# Side-chain swaps in a minibinder for Enhancer of rudimentary homolog

The target was Enhancer of rudimentary homolog.

Target sequence: MSHTILLVQPTKRPEGRTYTDYESVNGCMEGVCKLYEEHWKRMNPNSPSITYNISQLCDFIDDVADLSCFVYQADTQTYQPYNKDWIKEKIDMLLC

Starting binder sequence: GKSIKEQLKELKKEAKKARKELKKEMEATKDPKKRKKLLRKYKLIIANKLAELPRLAFAAPPSLAQLVQEVAKVLVPFIKLHKKFEQ

Folding the sequences together gives this model.
């Protein structure tokens, strides 16, 4: 289990900037998916369930103004930074 | 603008101040709704200060790795304090 810190700025407005932490990388990736699900619900308020594909999720990630995460490495006791491309790859692996 | 070292020093100072003020204000009120608003307020203060740092979208240069360590050292104690008050 790797403590993971997610940094998010959804739009160009700094007022929306935040950070969230998770107990694992997979927990963090589920958190990113939840951000998209909340966005999708706002755009589709009359839909009874969420249906999306990886392409729509990747487009959402690309449109986020800033998205990165810090993953704790127990062997070095340091955090490693990862960008949007890495996050998209991990989510793709999680959803397969 | 400011150098990355100056921005990080200001983040460290602001984070230390935020932790002290949050603890004091949380001890002063028992109203759960006001407490939740306080937690969000101070989290936003830290997040806005983080916005002044360069984008961390690339995991490559040694200087970026050092910056990430220093940012984590600032955030982790604040995250722990925040979780303590979330019950």

Every structure and every effect on binding described here was computed, not measured.

## Helix 2 and the target around R17

It seemed from the prediction that A to I at binder position 51 left affinity lower. The original alanine, on helix 2, rested against the target's R17, while the isoleucine variant could not be placed on the target reliably. A branched side chain may have been too bulky there. The starting design remained the running best.

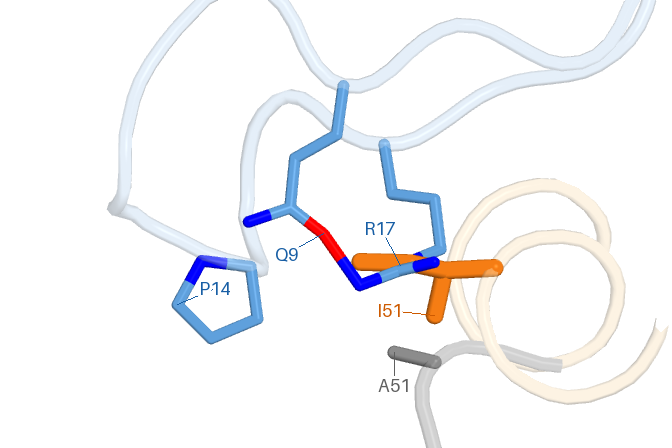
A to I at position 51, overlaid on the earlier pose, with the old side chain in gray, the new one in orange and target residues Q9, P14 and R17 in blue. Dashes in these pictures mark polar contacts in a single prediction; the discussion ignores those that don't recur across predictions.

Predicted affinity for the variant with L to V at position 50 stayed about the same. The leucine only grazed the target's L7, R17 and Y19, and the shorter valine grazed L7 alone, so there was probably little to lose. The binder's L44 and A47 picked up contacts nearby without a net benefit, and the swap was not kept.

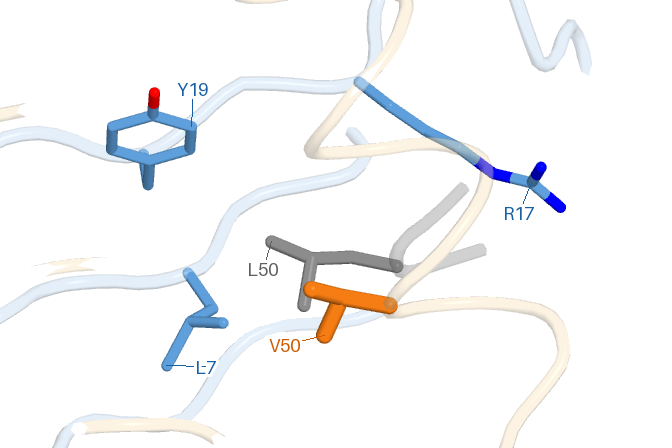
L to V at position 50, beside target L7, R17 and Y19.

Swapping A to E at position 51 and I to K at position 79 greatly weakened predicted binding. A51 had touched the target's R17, and I79, on helix 3, had covered the target's I5, Y19 and D21. The variant gave no dependable pose and was dropped. Burying charge at either site could have been costly, even with glutamate near an arginine, but the two effects could not be separated.

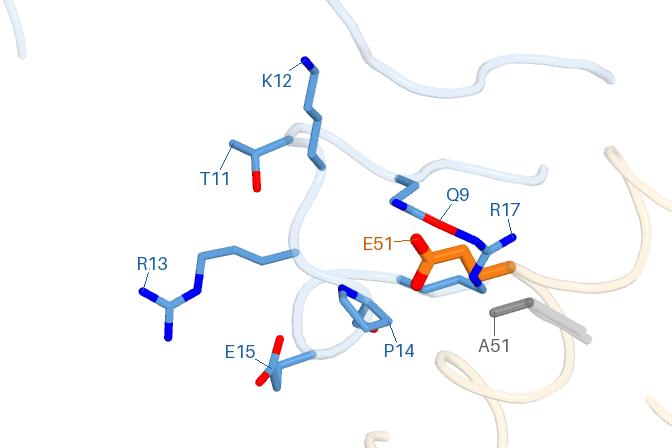
A to E at position 51, overlaid on the earlier pose, near target residues including Q9, P14 and R17.

It appeared that A to W at position 47, together with A to L at position 59, left modelled affinity lower. Where A47 had only brushed the surface, tryptophan lay against the target's V8, Q9, R17, T18 and D66 and hydrogen bonded to the backbone of V8 and T18. However, the binder shifted, position 59 left the target's P81, and the binder's K43 lost its hydrogen bond to the backbone of target Y19. Those losses may have outweighed the new contacts, and neither swap was kept.

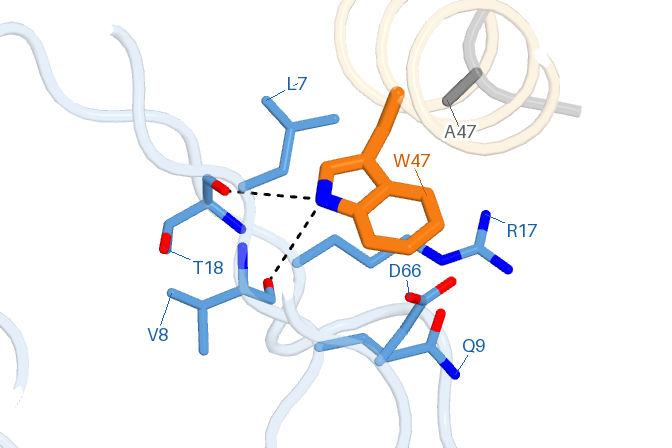
A to W at position 47, with the old binder overlaid on the new pose, near target V8, Q9, R17, T18 and D66.

Predicted affinity for the variant with I to F at position 46 and L to Y at position 50 went down. I46 had leaned on the target's Y19, and L50 sat a helical turn away. With both made aromatic, no trustworthy pose emerged, so crowding around Y19 was only a possible explanation.

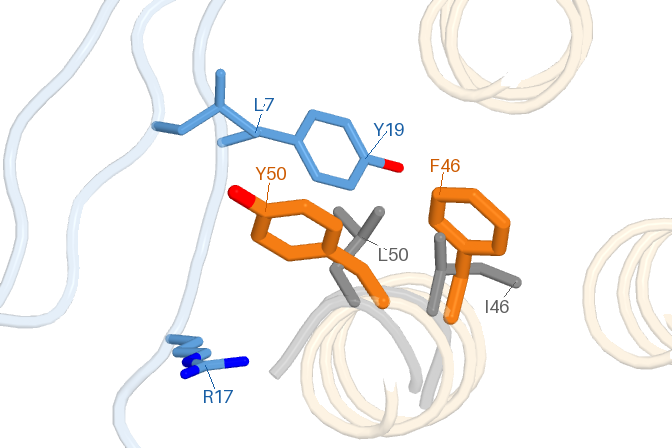
I to F at position 46 and L to Y at position 50, beside target L7, R17 and Y19.

Swapping L to W at position 50 and A to E at position 57 had essentially no effect on computed binding. Tryptophan made fuller contact than leucine, reaching the target's L7, R17, T18 and Y19, but the binder's I46 came away from Y19. Position 57, previously without a lasting contact, now put a negative charge near the target's acidic D66. Gains and penalties may have cancelled, and the starting design was still the running best.

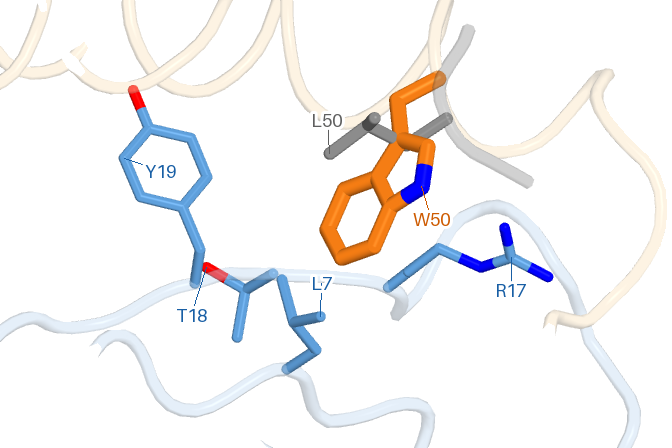
L to W at position 50, beside target L7, R17, T18 and Y19.

## The interface rim and the surface around target F70

It seemed that F to M at position 58 left predicted affinity much higher. The phenylalanine, on helix 2, had only skimmed the target's N83, and methionine made no steady contact, so local packing did not explain the gain. The binder settled differently: its L44 met target E15, its A47 met target T18, and its N48 hydrogen bonded to target R17. Meanwhile, its L56 and V68 withdrew from target F70. Replacing a rigid ring with a flexible chain may have permitted that shift. This variant became the running best.

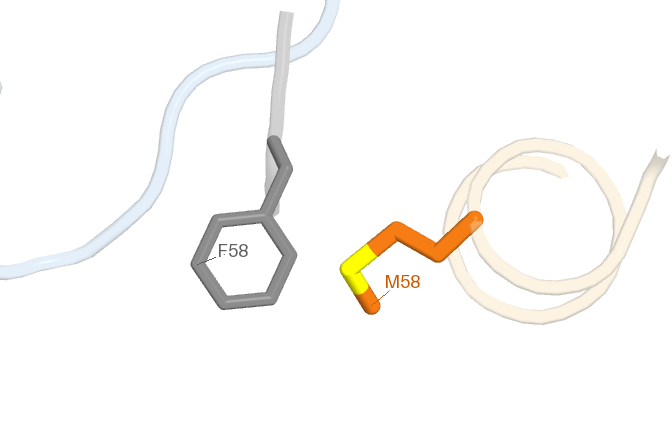
F to M at position 58, with the old binder overlaid on the new pose and no target residue close enough to draw.

Predicted affinity for the variant with L to F at position 50 went down. In the new pose, the leucine nestled against the target's Y19 and F70. Phenylalanine kept F70 and reached the target's I5 and L7, but gave up Y19. Despite added contacts from the binder's P54 and M58, the ring apparently fitted this hydrophobic patch less well, and leucine stayed.

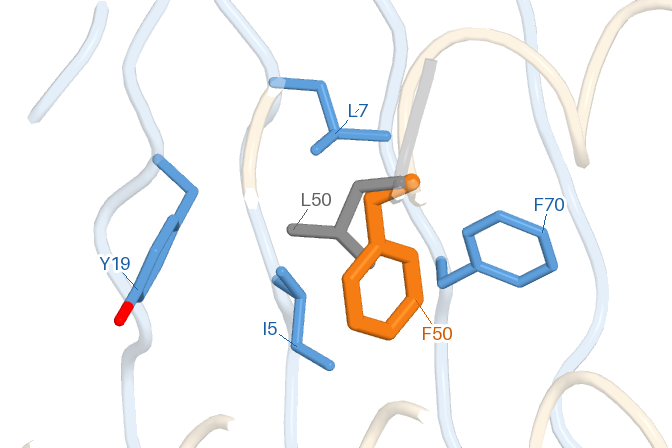
L to F at position 50, among target I5, L7, Y19 and F70.

Swapping L to M at position 81 had no appreciable effect on modelled binding. Neither side chain at this helix 3 site touched the target consistently, which fitted the result, although the binder's L50 lost contact with target F70. The swap was not carried forward.

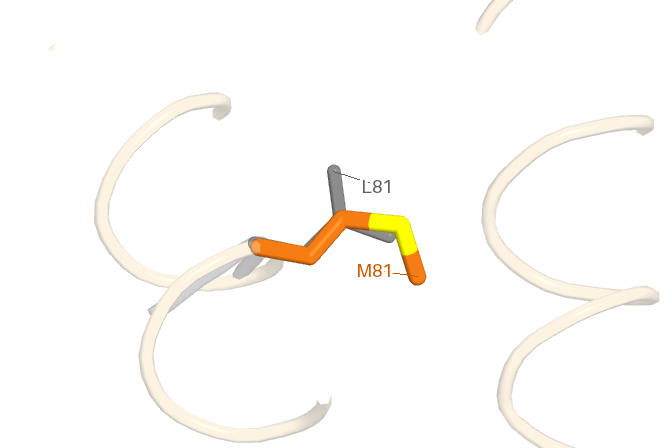
L to M at position 81, with no target residue close enough to draw.

It appeared that L to F at position 50, combined with Q to K at position 69, left computed affinity much lower. Phenylalanine again lost the target's Y19. On helix 3, Q69 had touched target T78 and hydrogen bonded to the backbone of target Y79, whereas lysine kept only the T78 contact. The binder's K43 also lost its backbone bond to Y19. Since the phenylalanine alone had done less harm, the lysine probably added to the damage, perhaps through those lost bonds. Both swaps were dropped.

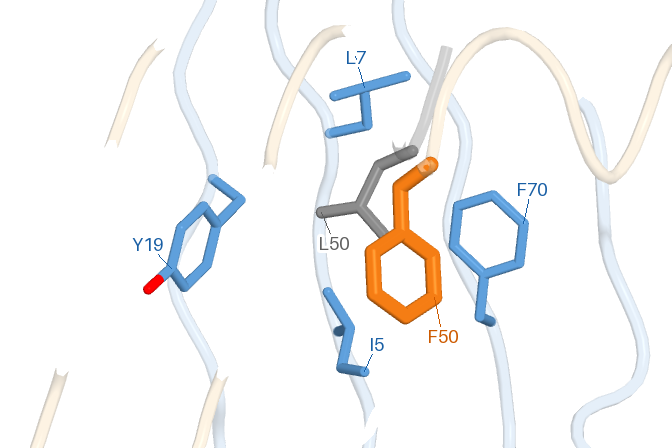
L to F at position 50 in the double variant, among target I5, L7, Y19 and F70.

## The target backbone at T18 and Y19

Predicted affinity for the variant with K to L at position 43 went down sharply. This helix 2 lysine had both lain along the target's Y19 and hydrogen bonded to its backbone. Leucine, whose side chain cannot donate a hydrogen bond, made no lasting contact, and the binder's I46, A47 and A51 lost contacts too. That suggested the lysine helped hold this stretch of helix in place.

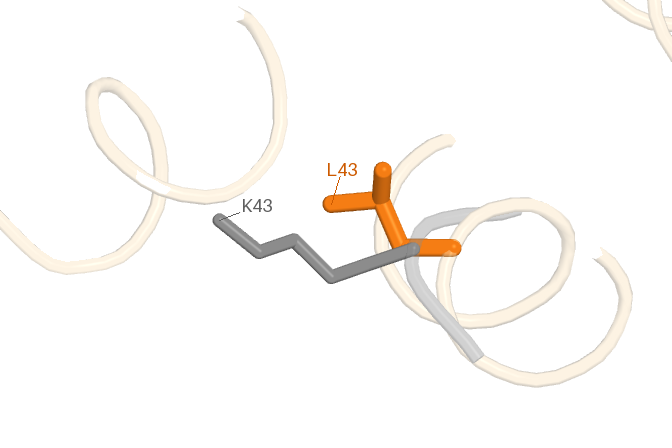
K to L at position 43, with the old binder overlaid on the new pose and no target residue close enough to draw.

Swapping K to R at position 43 weakened predicted binding. Arginine preserved both the packing and the backbone bond with target Y19, which may be why it cost less than leucine. The contacts did not explain why it fell short of lysine, which was retained.

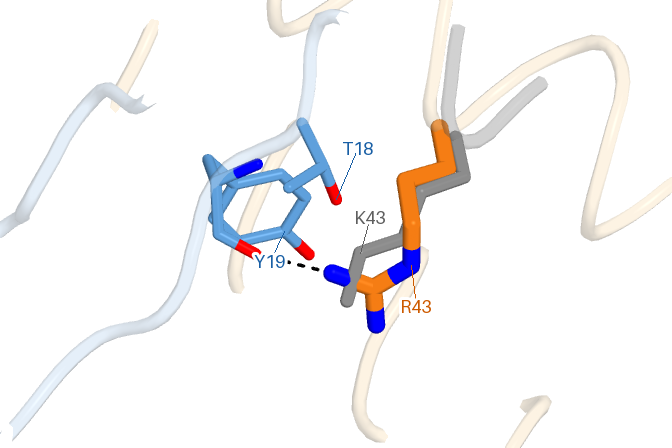
K to R at position 43, beside target T18 and Y19.

It seemed that A to W at position 47, this time alone, left modelled affinity much lower. The alanine now sat snugly against the target's R17 and T18. Tryptophan again reached the target's V8, Q9 and D66 and formed backbone hydrogen bonds, and again the binder's K43 lost its bond to target Y19. The binder's L44 and A51 also parted from target E15 and R17, respectively. The large ring probably won its contacts at its neighbors' expense, and alanine stayed.

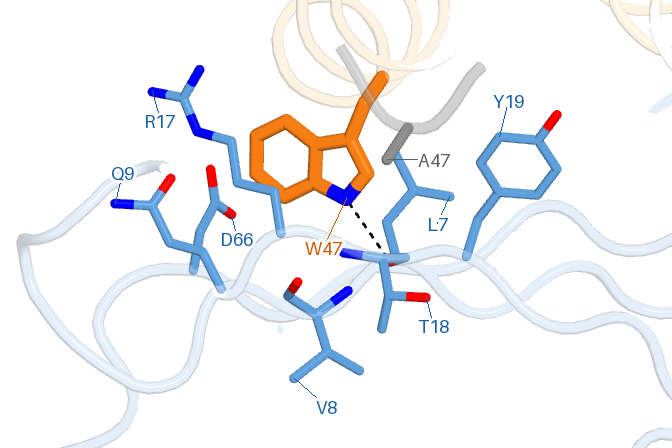
A to W at position 47, among target residues including V8, Q9, R17, T18, Y19 and D66.

## Helix 3 and the target around Y79

Predicted affinity for the variant with L to I at position 50 and A to K at position 72 went down steeply. Isoleucine kept the target's Y19 and F70 and added L7. Lysine, replacing an alanine that scarcely reached target Y79, lay against that residue and bonded to its backbone. The binder's Q69 lost its own bond there, and its L53 left F70. The lysine may have displaced a better partner, but neither swap was tested alone, and neither was kept.

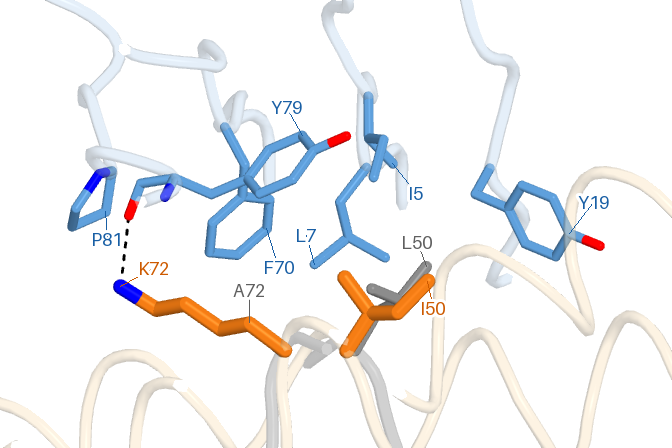
L to I at position 50 and A to K at position 72, near target L7, Y19, F70 and Y79.

Swapping F to M at position 78 improved predicted binding. Neither residue at this helix 3 position had a steady hold on the target, so the effect was presumably indirect, perhaps through the way the helices fitted together. The binder's N48 gained packing against target R17, and its L50 and P54 reached target L7, although L50 let go of target F70. This variant, with methionines at 58 and 78, became the running best.

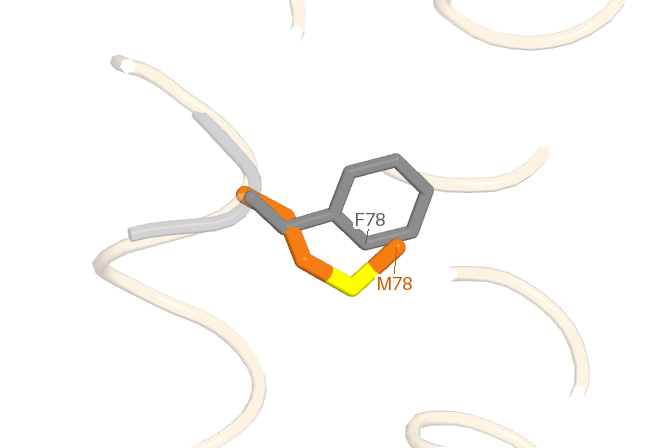
F to M at position 78, with no target residue close enough to draw.

## Helix 2 between target Y19 and D66

It appeared that K to I at position 43 left computed affinity much lower. Isoleucine still touched the target's Y19 but could not replace lysine's backbone hydrogen bond. The pose moved, taking the binder's L44 off target E15 and R17 and its I46 off Y19. As with leucine, a purely hydrophobic side chain seemed insufficient here, and the swap was dropped.

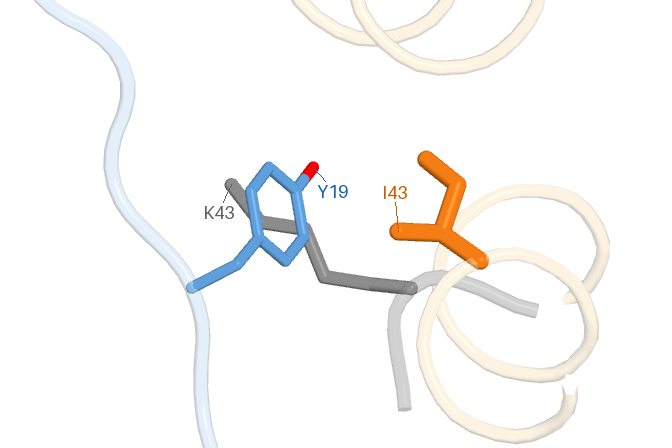
K to I at position 43, with the old binder overlaid on the new pose, beside target Y19.

Predicted affinity for the variant with P to R at position 54 and R to D at position 55 went up. Proline had rested on the target's L7 and F70. Arginine kept the F70 contact and added a salt bridge to target D66 and a hydrogen bond to target S68, although it came near the like-charged target R17. Position 55 had no steady contact before or after. The new polar interactions were a plausible cause, and removing a proline may have helped the helix, but the credit belonged to the pair. Both swaps entered the running best.

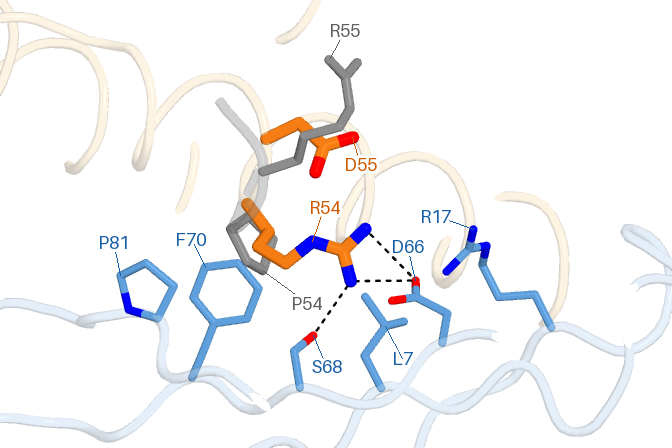
P to R at position 54 and R to D at position 55, near target L7, R17, D66, S68 and F70.

Swapping K to Y at position 43 and L to Q at position 44 had little or no effect on modelled binding. Tyrosine lay against the target's T18 and Y19 and preserved the hydrogen bond to the Y19 backbone, suggesting that a neutral donor could serve here. Glutamine only brushed the target's P14, E15 and R17, whereas leucine had pressed against the latter two. The pair was not kept.

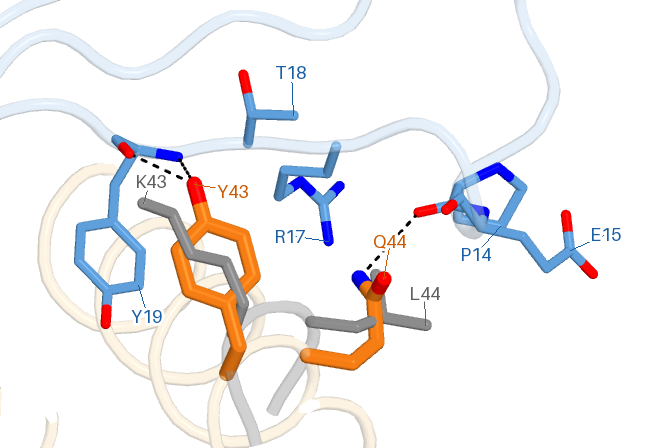
K to Y at position 43 and L to Q at position 44, near target P14, E15, R17, T18 and Y19.

## The whole interface

The best design overall carried F to M at positions 58 and 78, P to R at position 54 and R to D at position 55. Its interface was modelled with confidence, and its predicted binding was far better than that of the starting design.

Final binder sequence: GKSIKEQLKELKKEAKKARKELKKEMEATKDPKKRKKLLRKYKLIIANKLAELRDLAMAAPPSLAQLVQEVAKVLVPMIKLHKKFEQ

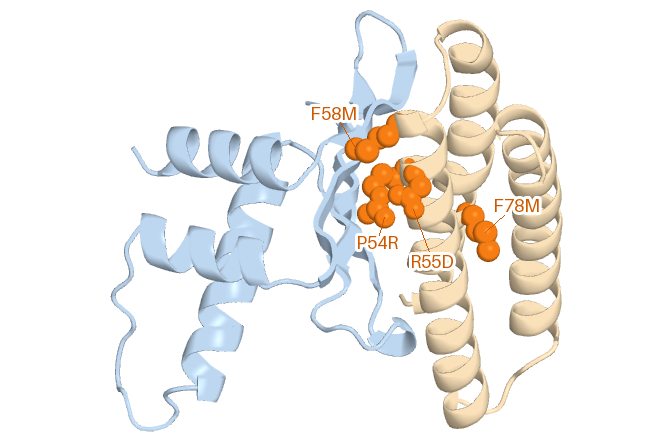
The final complex, with the target in pale blue, the binder in pale orange and the side chains that differ from the start as orange spheres.

The predictions favored a binder that hydrogen bonded to the target's backbone at Y19 and Y79. Binder position 43 needed a donor: lysine served, tyrosine held level in a double swap, and arginine did less well. Position 69 was better as glutamine than as lysine. The favored design also paired its N48 with target R17, its R54 with target D66 and S68, and its K83 with target D21.

For packing, the predictions favored small residues at binder positions 47 and 51, against target R17. Aliphatic side chains at 46, 50, 53 and 79 covered the target's I5, L7, Y19 and F70, while the binder's A72 and V76 met target Y79. At the rim, methionine was preferred to phenylalanine at 58, which ended up against target P81 and Y82, and at 78, which stayed off the target.

The predictions argued against purely hydrophobic residues at binder position 43 and extra bulk at 47 or 51, and, on the weaker evidence of double swaps, against lysine at 72 or 79. Aromatic residues at 50 never brought a gain. Extra contacts from a larger side chain were not favored when they came with the loss of an existing hydrogen bond to the target's backbone.